# Mutating a Helical Minibinder Against a PC4 Domain Protein

The starting design is a helical minibinder of 73 residues, set against a transcriptional coactivator p15 (PC4) C-terminal domain-containing protein.

Target sequence: MDTKNLKFTDETVELVEFIGEKKFSNTQSIKTLIIEKDGKRFISLQKWWRESTDEPWKEGKGFHLKVEEAKGLINDLDKALNRLA

Starting binder: SLEEEERAIDDFFDIWERLSDKLERGEPLSPSEMEELISAALNVARTQPDDAALALIFLIGAAALIQRSREQQ

Every structure and outcome here is a computed view of the interface, not a laboratory measurement.

The binder's helix 1 lies across the target's strands. Its Ile9 rests on target Phe24 and Ile30, its Phe12 and Trp16 meet Phe63, and its Phe13 sits among Leu45, Gln46, Lys47, Lys61, Gly62 and Phe63. Acidic side chains along this helix pair with the target's Lys22, Lys47 and Lys61. Helix 3 covers Ile30, Leu45 and Phe63, then reaches Glu69 and Leu73 on a target helix.

Each round makes one mutation in the running best, which is initially the starting design.

## Round 1: E17Q

The binder is altered by E17Q, and its predicted grip stays about as it was. Binder Glu17, on helix 1, forms a salt bridge with target Lys61, whereas the uncharged glutamine only grazes Gly62. The bridge seems dispensable, perhaps because binder Asp14 also pairs with that lysine. The starting design stands.

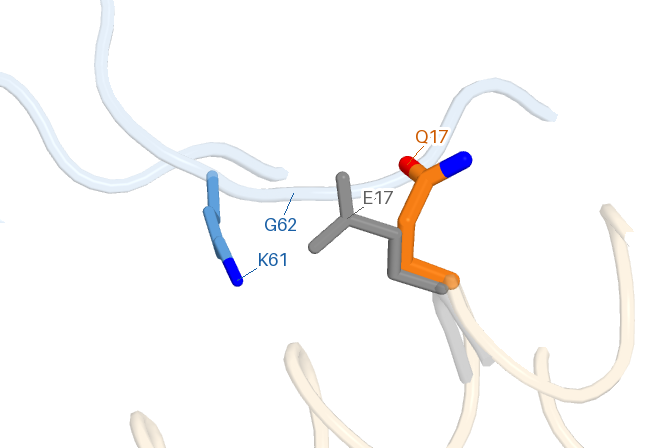
E17Q near target Lys61 and Gly62, with the old side chain in gray, the new one in orange and target residues in blue. In every panel, a dashed line is a polar contact in that particular model; the description keeps to bonds found in a majority of the models.

## Round 2: L56R

For L56R, the prediction is enhanced binding. Neither leucine nor arginine at this helix 3 position touches the target steadily, although binder Ile60 now packs against target Leu73. The helix may settle differently, but the contacts do not establish the cause. L56R is carried forward.

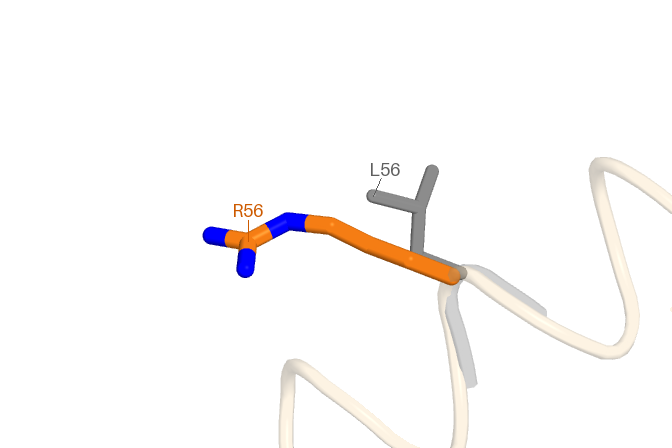
L56R, with no target residue near enough to be drawn.

## Round 3: E6A

Modelling places E6A below the running best. Binder Glu6, on helix 1, lies against target Phe24 and Lys47 and pairs with the lysine's charge. Alanine retains only Phe24, and binder Glu17 also stops packing against Lys61. The lost salt bridge is a likely cost, and Glu6 stays.

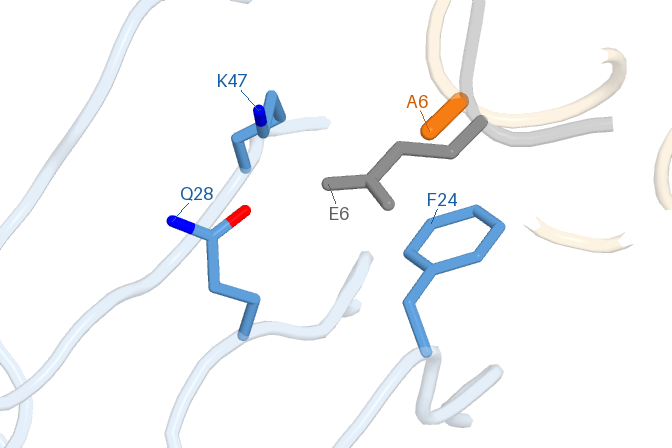
E6A beside target Phe24, Gln28 and Lys47.

## Round 4: I60L

The predicted effect of I60L on binding is neutral. On helix 3, binder Ile60 touches target Leu73, while leucine reaches both Leu73 and Ile74. Either isomer appears to suit this hydrophobic patch, and the running best is unchanged.

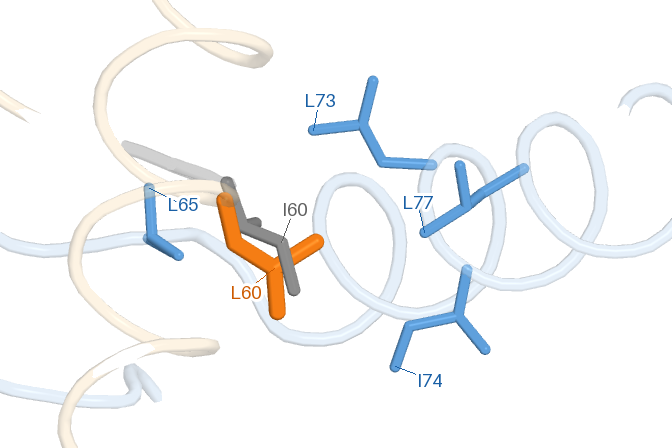
I60L facing target Leu65, Leu73, Ile74 and Leu77.

## Round 5: L2P

With L2P, the binder is expected to bind less tightly. Leu2, at the start of helix 1, packs against target Phe24, which the shorter proline hardly reaches. Binder Phe13 gains Ile30, but Leu54 and Phe58 lose it, and Glu17 loses its packing on Lys61. Leucine may help seat the whole binder, and it is retained.

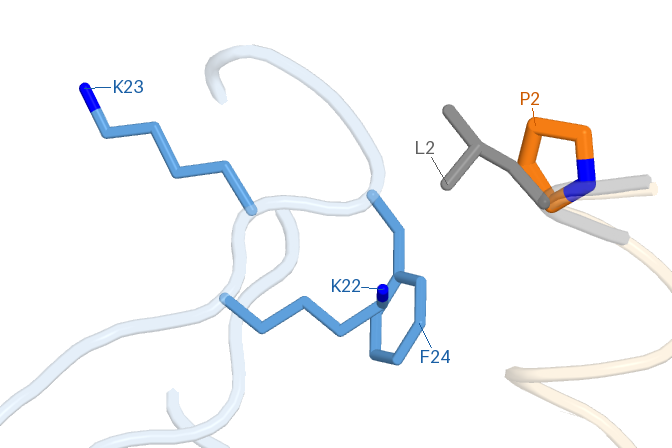
L2P near target Lys22, Lys23 and Phe24.

## Round 6: L54T

Introducing L54T loosens the predicted grip. Binder Leu54, on helix 3, covers target Ile30, while the smaller, polar threonine only brushes it. A new salt bridge from binder Asp51 to target Lys22 apparently cannot replace that hydrophobic packing. Leu54 stays.

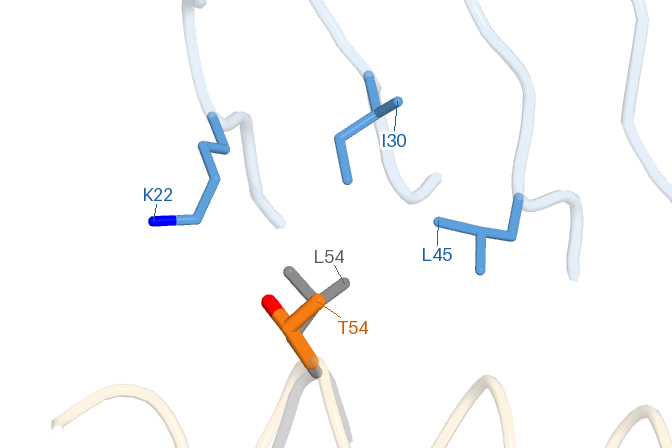
L54T with target Lys22, Ile30 and Leu45.

## Round 7: F13Y

The prediction for F13Y is greatly reduced binding. Binder Phe13 occupies the heart of helix 1's interface. Tyrosine keeps target Gln46, Lys61, Gly62 and Phe63, adds Ile30 and hydrogen-bonds to the Leu45 backbone, but no longer packs against Leu45 or Lys47.

Elsewhere, binder Arg56 pairs with target Asp78, while Asp10, Glu17 and Leu54 lose packing on Lys47, Lys61 and Ile30, respectively. Accommodating the hydroxyl probably displaces a closely fitted ring. The mutation is discarded.

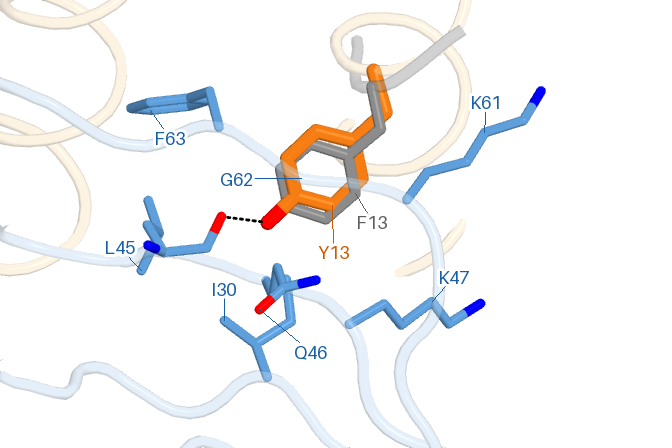
F13Y among target Ile30, Leu45, Gln46, Lys47, Lys61, Gly62 and Phe63.

## Round 8: E6Q

E6Q ranks below the running best in predicted binding. Glutamine keeps target Phe24 and adds a hydrogen bond to Gln28, but gives up Lys47. Binder Glu17 again loses its packing on Lys61. Since glutamine has nearly glutamate's shape, this result and E6A together suggest that the negative charge matters. Glu6 remains.

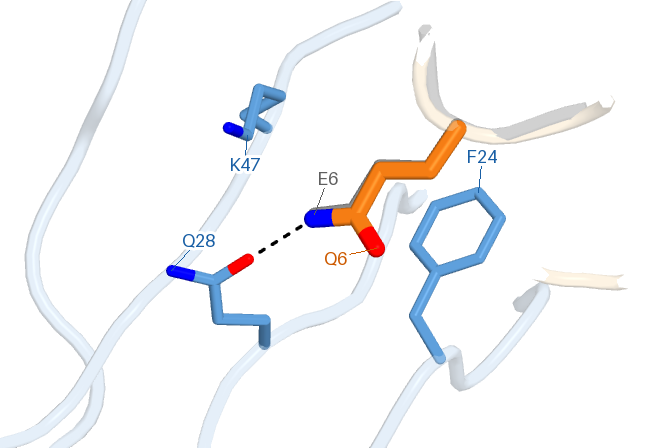
E6Q beside target Phe24, Gln28 and Lys47.

## Round 9: I57L

The computed effect of I57L on binding is positive. In the running best, Ile57 on helix 3 contacts target Leu45 and Phe63. Leucine lies against Thr32 instead, and binder Leu54 picks up Leu45. Moving the side chain's branch away from the backbone may let the helix fit the strands better. I57L joins L56R in the running best.

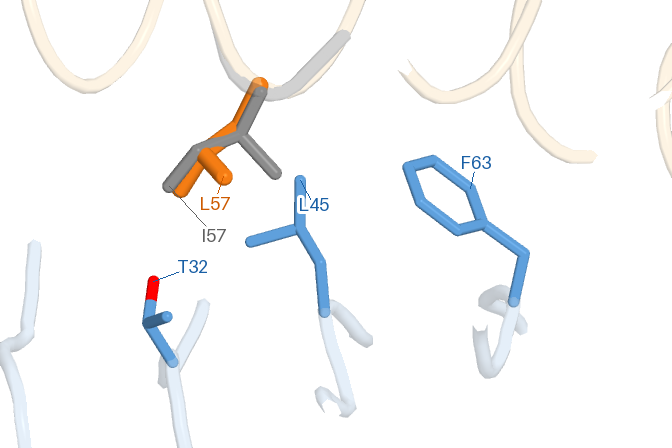
I57L near target Thr32, Leu45 and Phe63.

## Round 10: I60L

With I60L on this new background, the binder is expected to bind about as tightly. Its Ile60 now touches both target Leu73 and Ile74, and leucine adds Leu65. A hydrogen bond from binder Gln48, in a loop, to target Lys22 disappears. Again the patch seems to accept either isomer, and Ile60 stays.

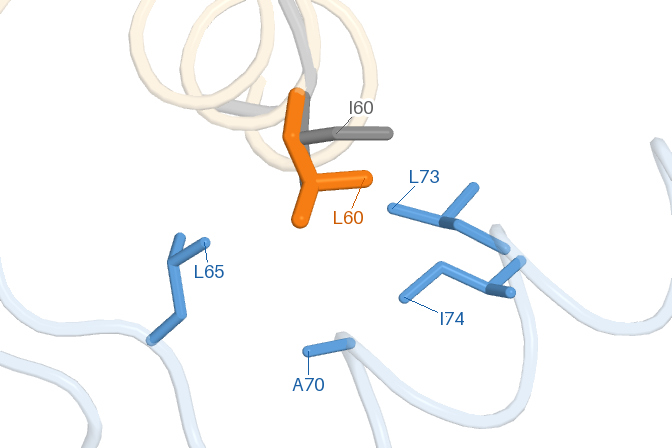
I60L facing target Leu65, Ala70, Leu73 and Ile74.

## Round 11: P31E

The binder is altered by P31E, leaving its predicted grip essentially unchanged. Position 31, on helix 2, makes no lasting target contact as either residue. The bond from binder Gln48 to target Lys22 vanishes here too, suggesting that it contributes little. The mutation is not adopted.

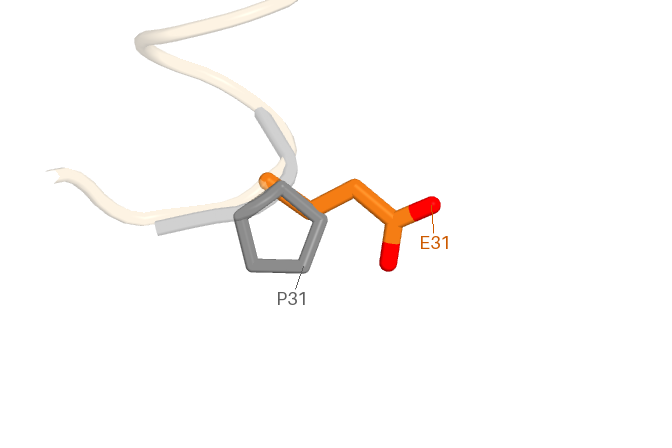
P31E, with no target residue within drawing range.

## Round 12: R68E

For R68E, the prediction is reduced binding. Binder Arg68, on helix 3, hydrogen-bonds to the backbone of target His64 and forms a salt bridge with Glu69. Glutamate does neither, and its charge would tend to repel Glu69. Binder Arg56 pairs with target Asp78, apparently without making up the loss. Arg68 stays.

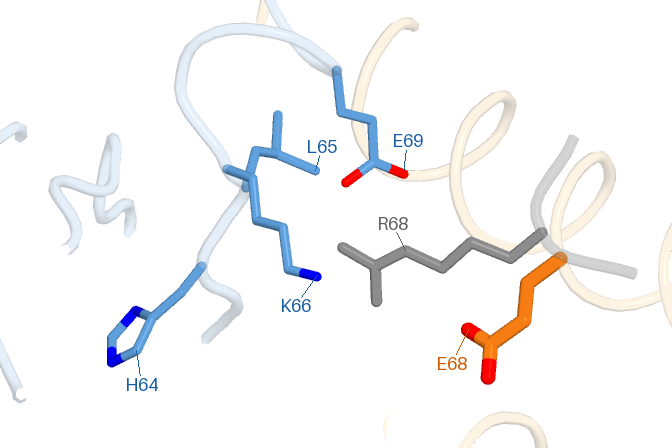
R68E near target His64, Leu65, Lys66 and Glu69.

## Round 13: F12W

Modelling places F12W far below the running best. Both rings pack against target Phe63 from helix 1, but the surroundings shift. Binder Phe13 trades Gln46 for Ile30, Leu54 trades Ile30 for Lys22, and Leu57 gains Leu45. The larger indole plausibly forces a poorer overall fit, so Phe12 is kept.

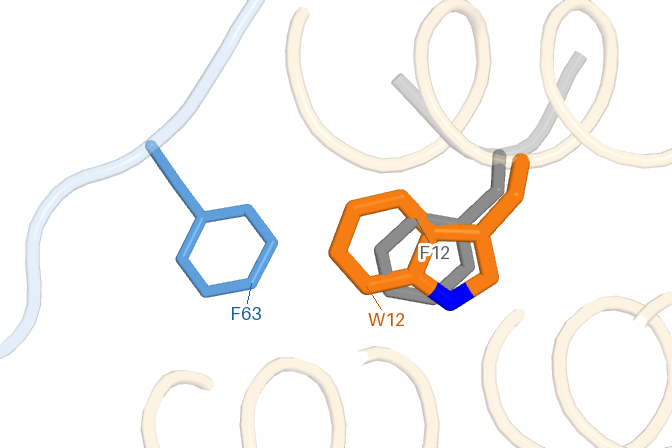
F12W against target Phe63.

## Round 14: L57F

The predicted effect of L57F on binding is negative. Phenylalanine keeps leucine's contact with target Thr32 and adds Ile43, Leu45 and Phe63, while binder Gln48 loses Lys22. Like the earlier isoleucine, it touches more target residues than leucine yet fares worse, so shape seems to matter more than reach. Leu57 remains.

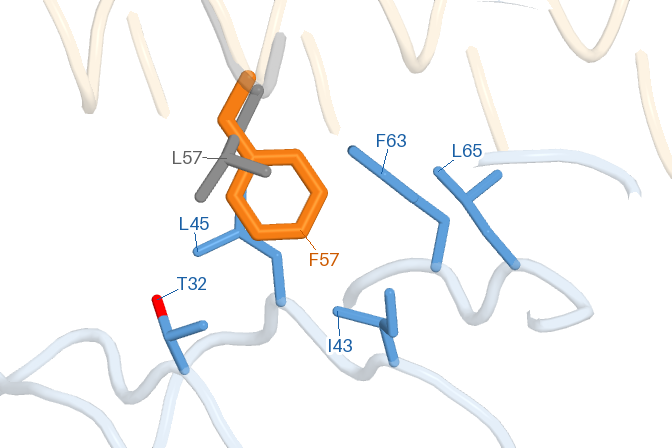
L57F among target Thr32, Ile43, Leu45, Phe63 and Leu65.

## Round 15: G61I

With G61I, the binder is expected to bind far less tightly. Its Gly61, on helix 3, just skims target Phe63 and Leu65, whereas isoleucine presses against Leu45 and Phe63. Binder Leu2, Phe12 and Leu54 lose Phe24, Phe63 and Ile30, respectively. Phe13 gains Ile30, Ile60 gains Leu77, and Arg56 pairs with Asp78. The added bulk probably acts as a wedge where glycine allows close approach. Gly61 stays.

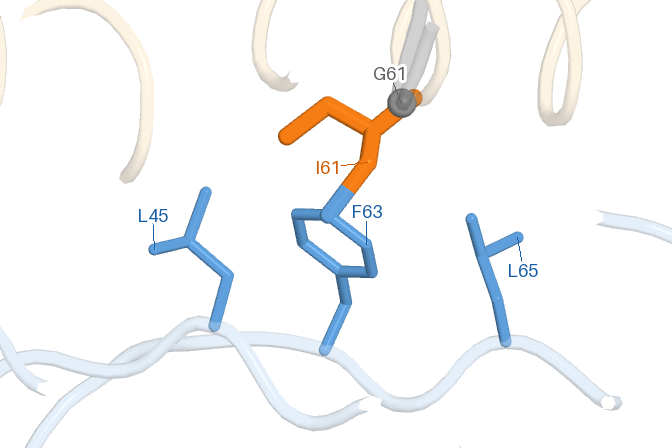
G61I facing target Leu45, Phe63 and Leu65.

## Round 16: E17W

Introducing E17W loosens the predicted grip. Tryptophan still packs against target Lys61 and hydrogen-bonds to the Gly62 backbone, but the salt bridge goes, as does the bond from binder Gln48 to Lys22. Glutamine gave up the same bridge harmlessly in the starting design, so bulk is a likelier cause than lost charge alone. Glu17 is retained.

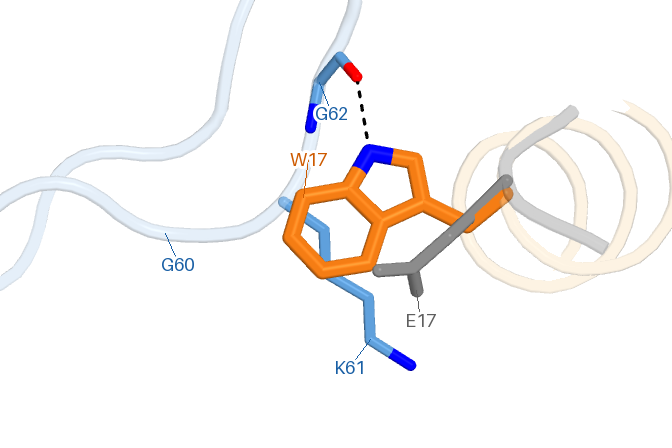
E17W beside target Gly60, Lys61 and Gly62.

## Round 17: D10P

The prediction for D10P is greatly reduced binding. Binder Asp10 forms a salt bridge with target Lys47 from within helix 1. With proline, the model finds no reliable placement for the binder, so new contacts cannot be described. Proline removes both the charge and a backbone hydrogen-bond donor, and may distort the helix. Asp10 stays.

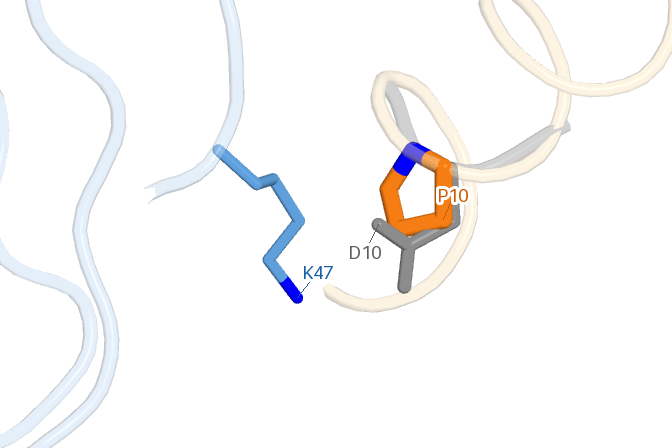
D10P laid onto the earlier design's pose, near target Lys47.

## What the target favors

The best design overall carries L56R and I57L. Its modelled interface is confident, and its predicted binding is far better than that of the start.

Final binder: SLEEEERAIDDFFDIWERLSDKLERGEPLSPSEMEELISAALNVARTQPDDAALARLFLIGAAALIQRSREQQ

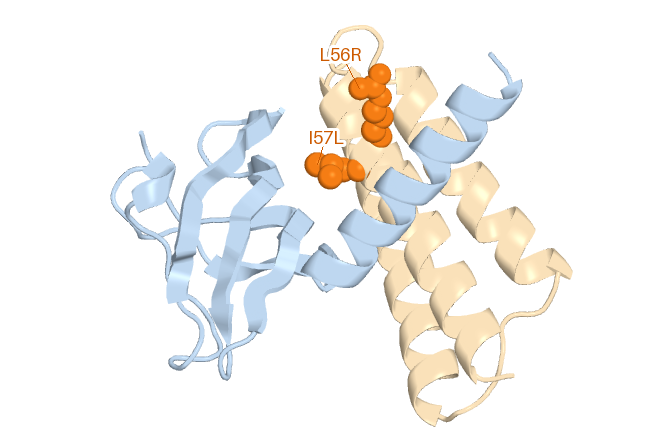
The final complex, with the target in pale blue, the binder in pale orange and the side chains that differ from the start as orange spheres.

The predictions favor closely fitted hydrophobic side chains over the target's strands. On the binder, this means phenylalanine at 12 and 13 against Phe63 and its neighbors, leucine at 2 against Phe24, leucine at 54 against Ile30 and Leu45, and leucine at 57 against Thr32. Glycine at 61 appears to leave needed room, while position 60 accepts isoleucine or leucine against the target's helix. Binder Ile9, Trp16 and Phe58 also pack at the interface but are untested.

Around this core, the predictions favor acidic binder residues facing target Lys47, most clearly Glu6, and Arg68 facing target Glu69. Charge at binder position 17 appears optional. Arginine is preferred to leucine at 56, for reasons the contacts leave open.

The changes to avoid are extra bulk at binder positions 12, 17, 57 and 61, a hydroxyl on the ring at 13, a small polar residue at 54, charge reversal at 68, and proline at 2 or 10. In these models, an added contact seldom pays when it disturbs the existing fit.